The target was elongation factor Ts from Bacteroidales.

Target sequence: MAIALADIKKLRDMTSAGMMDCKKALEEAEGDFKRAVEILREKGKSTLAKRGDNETTQGAVLSRVNGGKAILVCLGCETDFVAATPDFKTLAASIADTAIAEFPADLEALKAAKAADGYSLDENITNQAGKTGEKHVLAY

Starting minibinder sequence: SLKDFKRFVKALEEQAKRLFKFLIEKKIKDQILITVKEEGDSYRLTANIKKGNGEKVTFELKNITKELVKNKGKGIAEYVKNQLIRLALQ

This is the structural model for those sequences.
């Protein structure tokens, strides 16, 4: 199985590891980015220092205004590299857009609210966390 | 005016970033939703908090007049952040 150059470059940009190390990590992980990052961390090849306690340390804070209404939401993740990705930023924006449109009364209602794609925010957060292998935490 | 309200929301956003940094540094897993809604000639701010242990707490600030938003919006935003920090520490 060939690992795409774009995926290797993406992992390198996330971890600052060498291109060959990223390629090997992706091959060992069979294309799974979360496993590849873990492999690089275990081998001490990532500049992302070991994160043994692995709590949410990064995220995005967004606000939206619509007339006389406003909301503020936060989507957390484990690394600044994930927080910088287009996918994370798109998810955060979708949460904020859904929140201002639905104007939920509490966090449970926010998580159950349906984004423009028809899936709940809770479902979209779970799916995104599965793709990156990182915890994503809605709300702060 | 809408311009004044947007500036107030931006000040709230800036304070929310400080709150988020505080929660991370203290490893507090509280989840917070902040909404602001116009009611008549003033605003109501509501913060719905789910604490790490599952407890739900609501902080609310009523009668934020449009004059207060225009003249003291940054101060109100800082006050809200400070109160949410106090609730997070309970």
């Amino acid at each position: 199985m060939a690992i795409a150059l774009a995926d290797i470059k993406k992992l390198r940009d996330m971890t600052s590891a060498g291109m060959m190390d990223c390629k090997k990590a992706l091959e060992e992980a069979e294309g799974d980015f979360k496993r590849a990052v873990e492999i690089l961390r275990e081998k001490g090849k990532s500049t992302l220092a070991k994160r043994g306690d692995n709590e949410t340390t990064q995220g995005a804070v967004l606000s939206r205004v619509n007339g006389g209404k406003a909301i503020l939401v936060c989507l957390g993740c484990e690394t600044d590299f994930v927080a910088a990705t287009p996918d994370f930023k798109t998810l955060a924006a979708s949460i904020a857009d859904t929140a201002i449109a639905e104007f939920p009364a509490d966090l449970e209602a926010l998580k159950a609210a349906k984004a423009a794609d028809g899936y709940s925010l809770d479902e979209n957060i779970t799916n995104q966390a599965g793709k990156t292998g990182e915890k994503h935490v809605l709300a702060y | 005016s809408l311009k004044d309200f947007k500036r107030f929301v931006k000040a709230l956003e800036e304070q929310a970033k400080r709150l988020f940094k505080f929660l991370i540094e203290k490893k507090i897993k509280d989840q917070i939703l902040i909404t602001v809604k116009e009611e008549g000639d003033s605003y109501r701010l509501t913060a719905n908090i789910k604490k790490g242990n599952g407890e739900k707490v609501t902080f609310e600030l009523k009668n934020i007049t449009k004059e207060l938003v225009k003249n003291k919006g940054k101060g109100i935003a800082e006050y809200v952040k400070n109160q949410l920090i106090r609730l997070a520490l309970q």

All structures and binding outcomes described here were computed, not measured.

The edits L23->M + V36->S + E38->Y were together predicted to be unfavorable for binding, and the starting design was kept. In binder helix 1, M23 lost leucine's contact with target Y140. In strand 1, positions 36 and 38 retained their hydrogen bonds to target A70 and G68, which join backbone to backbone and need no particular side chain. Binder Q31 also parted from target L107. The lost packing may have mattered, but no single edit could be blamed.

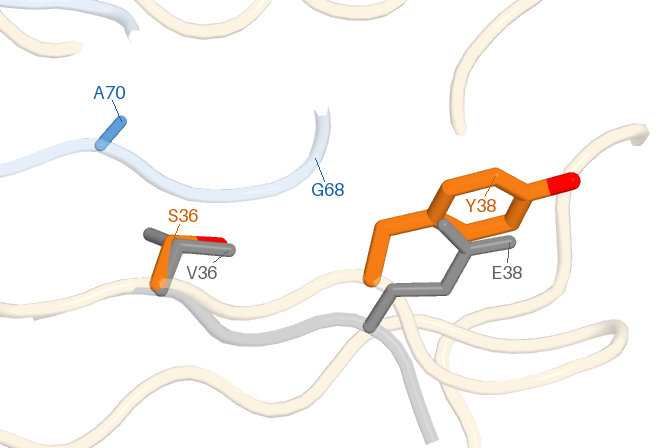
V36->S + E38->Y near target G68 and A70, with the old binder overlaid on the new pose, old side chains gray, new ones orange and target residues blue. Here and below, any dashes link polar atoms that lie close in one sampled model; the text counts only contacts that most of the models share.

In predicted binding, the Q31->E + I34->T + K37->V variant outperformed the starting design and became the best design so far. All three edits lay in binder strand 1. E31 traded hydrogen bonds to target K111 and the L138 backbone for a salt bridge with K111 and packing against L138. Binder T34 stayed paired with target L72, and V37, like the lysine before it, lay against target F103. This variant alone could not apportion the gain.

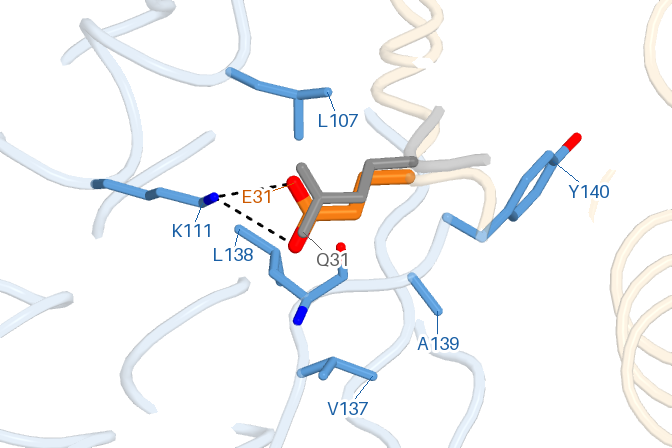
Q31->E beside target L107, K111 and L138.

Modelled binding strength for the L33->N variant was far lower than for the best design so far. In strand 1, leucine had rested against target D106 and L107. Asparagine left both for target Y140, with which it formed a backbone hydrogen bond. That bond apparently could not compensate for the missing nonpolar side chain, and L33 was retained.

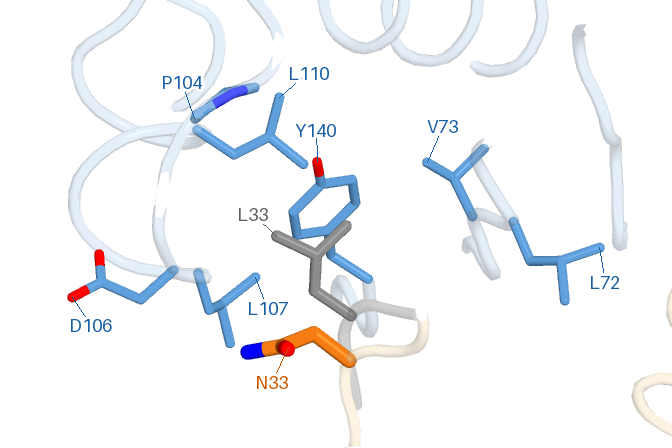
L33->N among target D106, L107 and Y140.

For T34->F, the prediction was weakened binding relative to the best design so far, so threonine stayed. Both residues touched target L72 and hydrogen-bonded to its backbone, but with phenylalanine present, binder E13 lost its packing against target S63. The bulky ring may have disturbed the seating of helix 1.

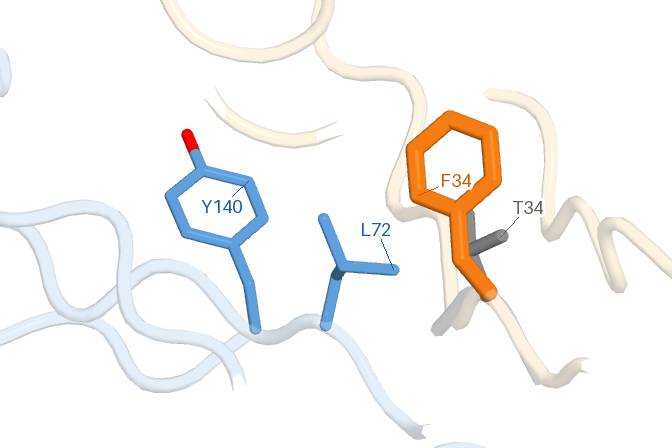
T34->F beside target L72 and Y140.

Against the target, N82->R made for an essentially unchanged binder in the predictions and was not adopted. Neither residue at this helix 2 position had a lasting contact with the target, which probably explains the indifference. Elsewhere, binder K50 replaced K56 as the salt-bridge partner of target E108.

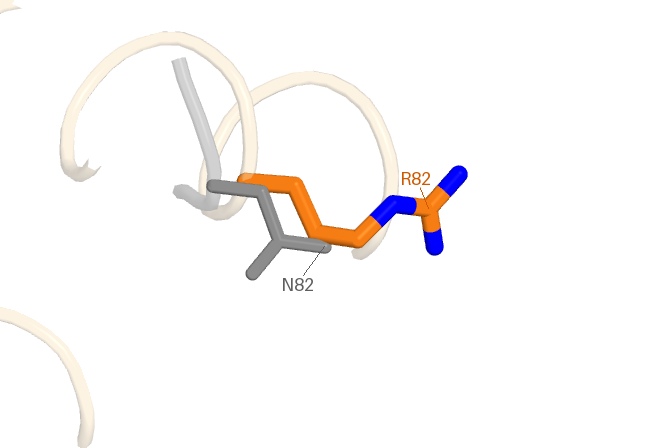
N82->R, with no target residue near enough to draw.

The edit L12->A was computed to be unfavorable for binding and was dropped. Alanine still reached target L72 from helix 1, but binder F20 lost contact with target V61. A methyl group buries much less surface than a leucine side chain, so the packing was plausibly looser.

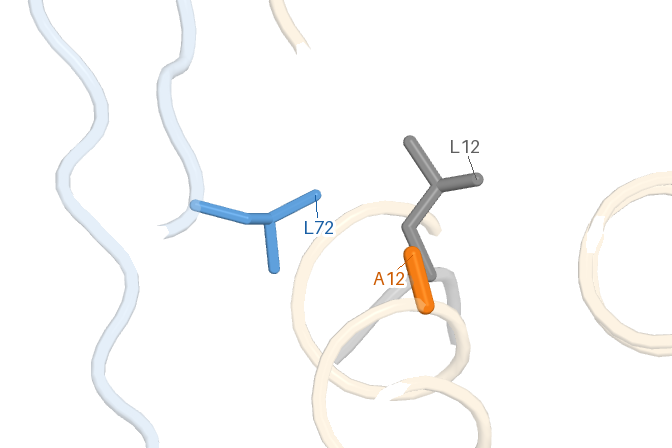
L12->A beside target L72.

The V9->L variant's predicted binding underperformed the best design so far, and valine was kept. Leucine met the same target residues, V65 and A70, but a turn earlier in helix 1, binder F5 withdrew from target G68 and K69, and binder K6 from target V65. The longer side chain may have propped this end of the helix away from the surface.

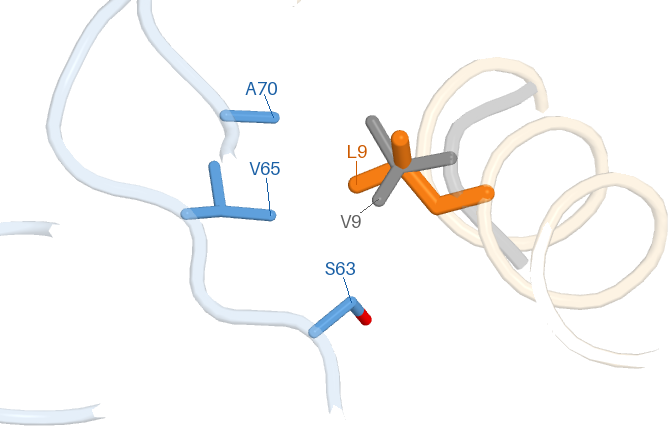
V9->L among target S63, V65 and A70.

Expected binding strength for the L33->V variant was lower than for the best design so far, which remained in place. Valine kept contact with target L107 and gained packing and a backbone hydrogen bond with Y140, but gave up D106. Binder F20 also left target V61. Nonpolar character alone thus seemed insufficient at position 33, where reach probably mattered too.

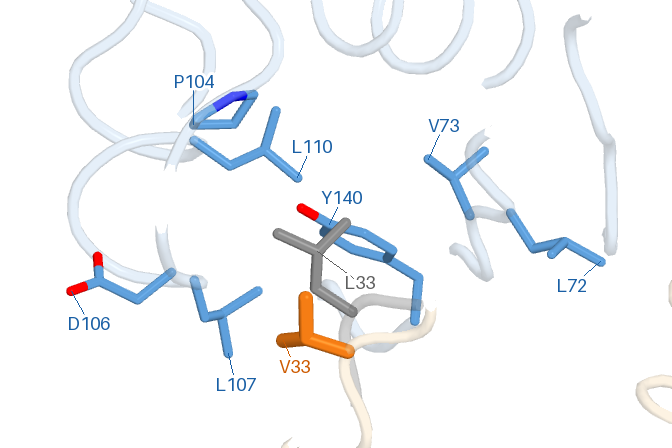
L33->V among target D106, L107 and Y140.

With Y43->A, binding was predicted to weaken relative to the best design so far, and the edit was discarded. This strand 2 tyrosine had only grazed target G68, and alanine made no stable contact. Small gains and losses elsewhere gave no clear explanation, although the ring may have supported the binder's own fold.

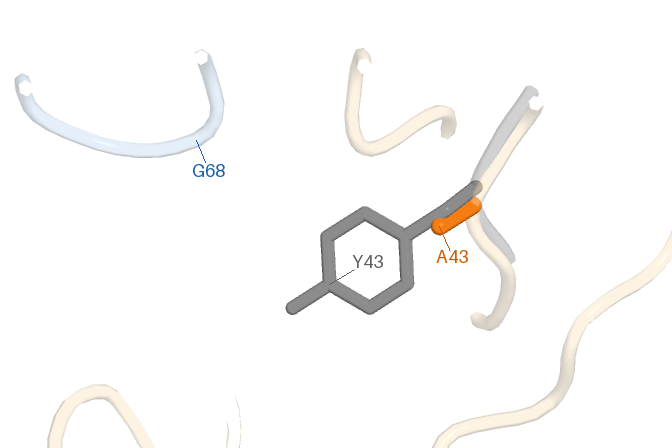
Y43->A near target G68.

The edit D30->F made for a binder of about the same predicted affinity and was not carried forward. From a binder loop, aspartate had brushed target A139, and phenylalanine only skimmed L138 and A139. The position was probably too peripheral for a ring to bury useful surface.

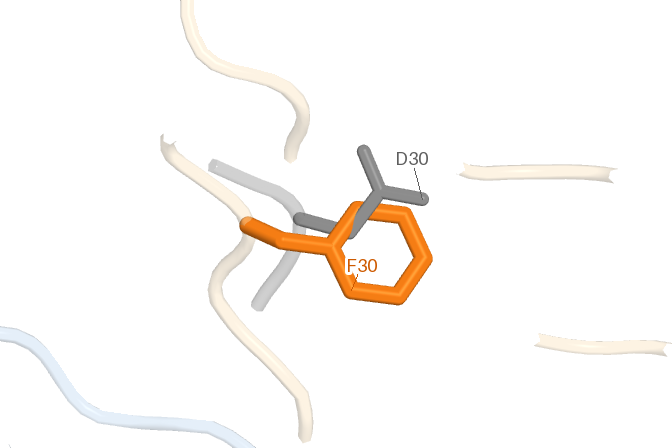
D30->F, with no target residue close enough to be shown.

The reversion E31->Q was predicted to be favorable for binding and entered the best design so far. Glutamine gave up the salt bridge with target K111 but recovered the hydrogen bond to the L138 backbone, while binder K50 regained its salt bridge with target E108. Unlike a carboxylate, an amide can donate a hydrogen bond, which may suit this site. The result also suggested that the earlier gain had come from I34->T, K37->V or both.

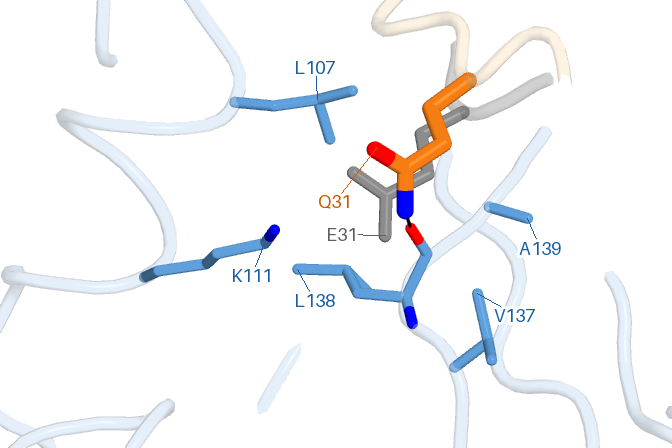
E31->Q beside target L107, K111 and L138.

Modelled binding of the E13->K + F20->H + I32->F variant fell short of the best design so far, and none of its edits was kept. In helix 1, K13 exchanged glutamate's hydrogen bonds to target S63 for a salt bridge with D53 and a hydrogen bond to N54. Binder H20 hydrogen-bonded to the target Q58 backbone, and F32, in strand 1, stayed against target Y140. Losing the S63 bonds may have been costly, but the edits' effects could not be separated.

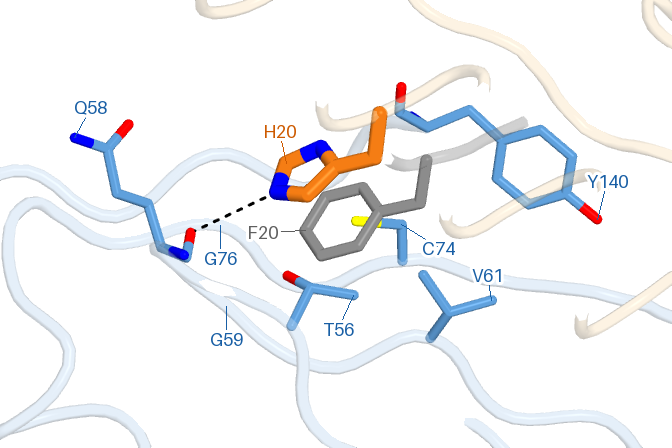
F20->H among target T56, Q58, C74 and Y140.

Computed binding strength for the Q31->F variant was far lower than for the best design so far, so glutamine remained. The ring spread across target L107, V137, L138 and A139 but could not hydrogen-bond to the L138 backbone. Helix 1 also lost contacts, including binder L19 with target Y140 and binder I24 with target T57. As with glutamate, added packing seemed a poor substitute for glutamine's bond.

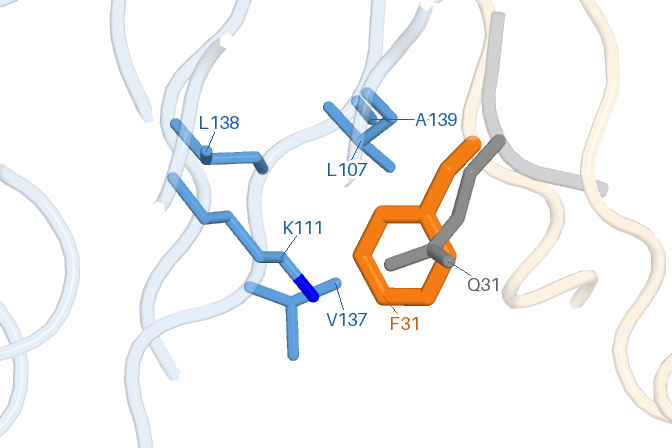
Q31->F beside target L107, V137, L138 and A139.

For L33->I, predicted binding was about level with the best design so far, and leucine was left in place. Isoleucine held on to target I71 and D106 while exchanging P104 and L107 for L110. Given the results for asparagine and valine, this pocket appeared to need a nonpolar side chain of leucine's size, with some freedom in branching.

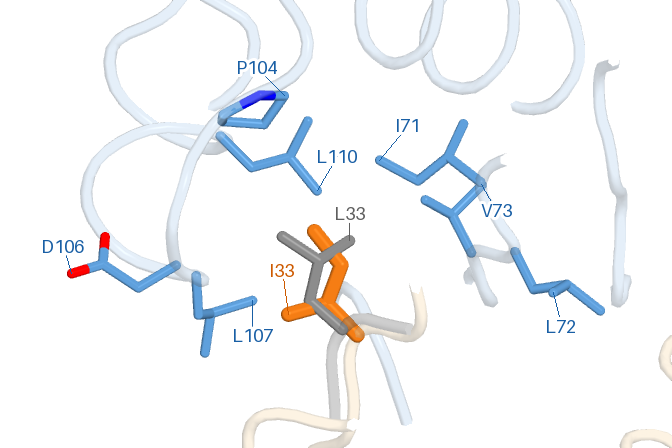
L33->I among target I71, P104, D106, L107 and L110.

Against the target, F20->R made for a better predicted binder and was carried forward. From helix 1, phenylalanine had lain against target Q58, G59 and C74. Arginine preserved the C74 contact and added hydrogen bonds to the backbone of T56 and Q58. Its long stem and hydrogen-donating tip probably suited a site where nonpolar surface adjoins exposed backbone. The gain came despite binder K50 approaching the similarly charged target K111.

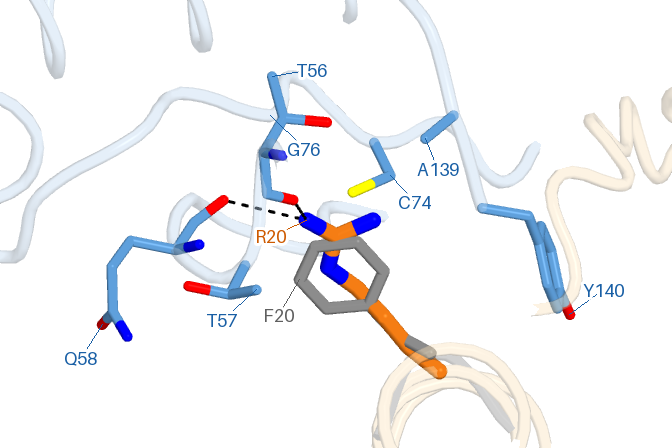
F20->R among target T56, Q58 and C74.

The edit I32->M was predicted to be neutral for binding and was not adopted. Both side chains leaned on target Y140 from strand 1, so the more flexible methionine apparently offered nothing new. The close approach of binder K50 to target K111 disappeared without evident benefit.

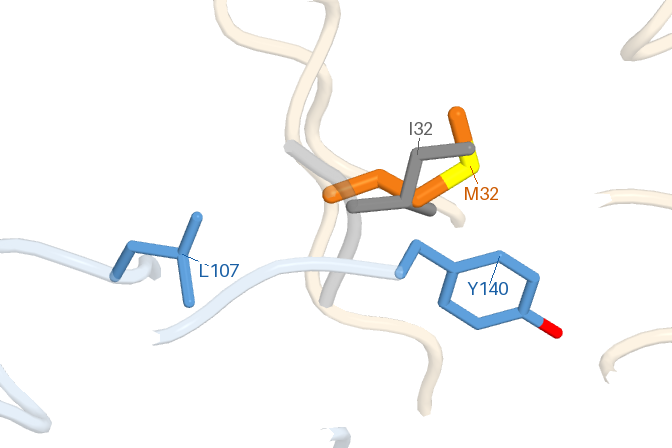
I32->M beside target L107 and Y140.

The best design overall carried F20->R + I34->T + K37->V and was predicted to bind far better than the starting design, with a confidently modelled interface.

Final sequence: SLKDFKRFVKALEEQAKRLRKFLIEKKIKDQILTTVVEEGDSYRLTANIKKGNGEKVTFELKNITKELVKNKGKGIAEYVKNQLIRLALQ

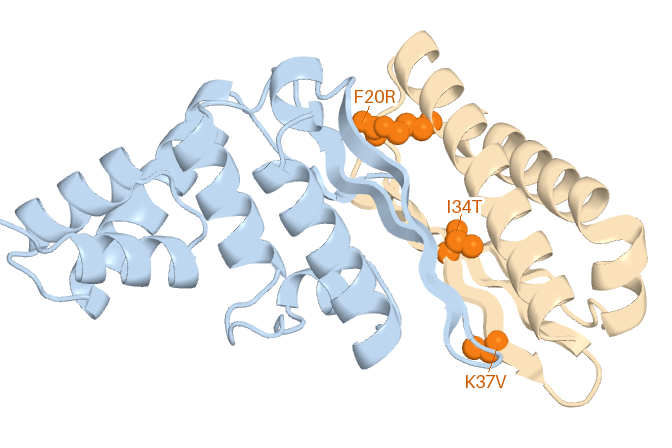
The final complex, with the target pale blue, the binder pale orange and side chains that differ from the start as orange spheres.

The predictions favored a binder whose strand 1 paired with the target backbone, through positions 34, 36 and 38 opposite target L72, A70 and G68. Along that strand, they preferred glutamine at 31 for the target L138 backbone, leucine or isoleucine at 33 near target I71 and D106, and T34 with V37, a pair whose contributions were not separated. Either isoleucine or methionine served at 32 against target Y140. In helix 1, they favored a compact valine at 9, a full-sized leucine at 12 and arginine at 20 for the backbone of target T56 and Q58, with weaker evidence for E13 opposite target S63. They disfavored aromatic rings at binder positions 31 and 34, a shorter or polar residue at 33, and truncation of Y43, while edits at the outlying positions 30 and 82 brought no predicted gain.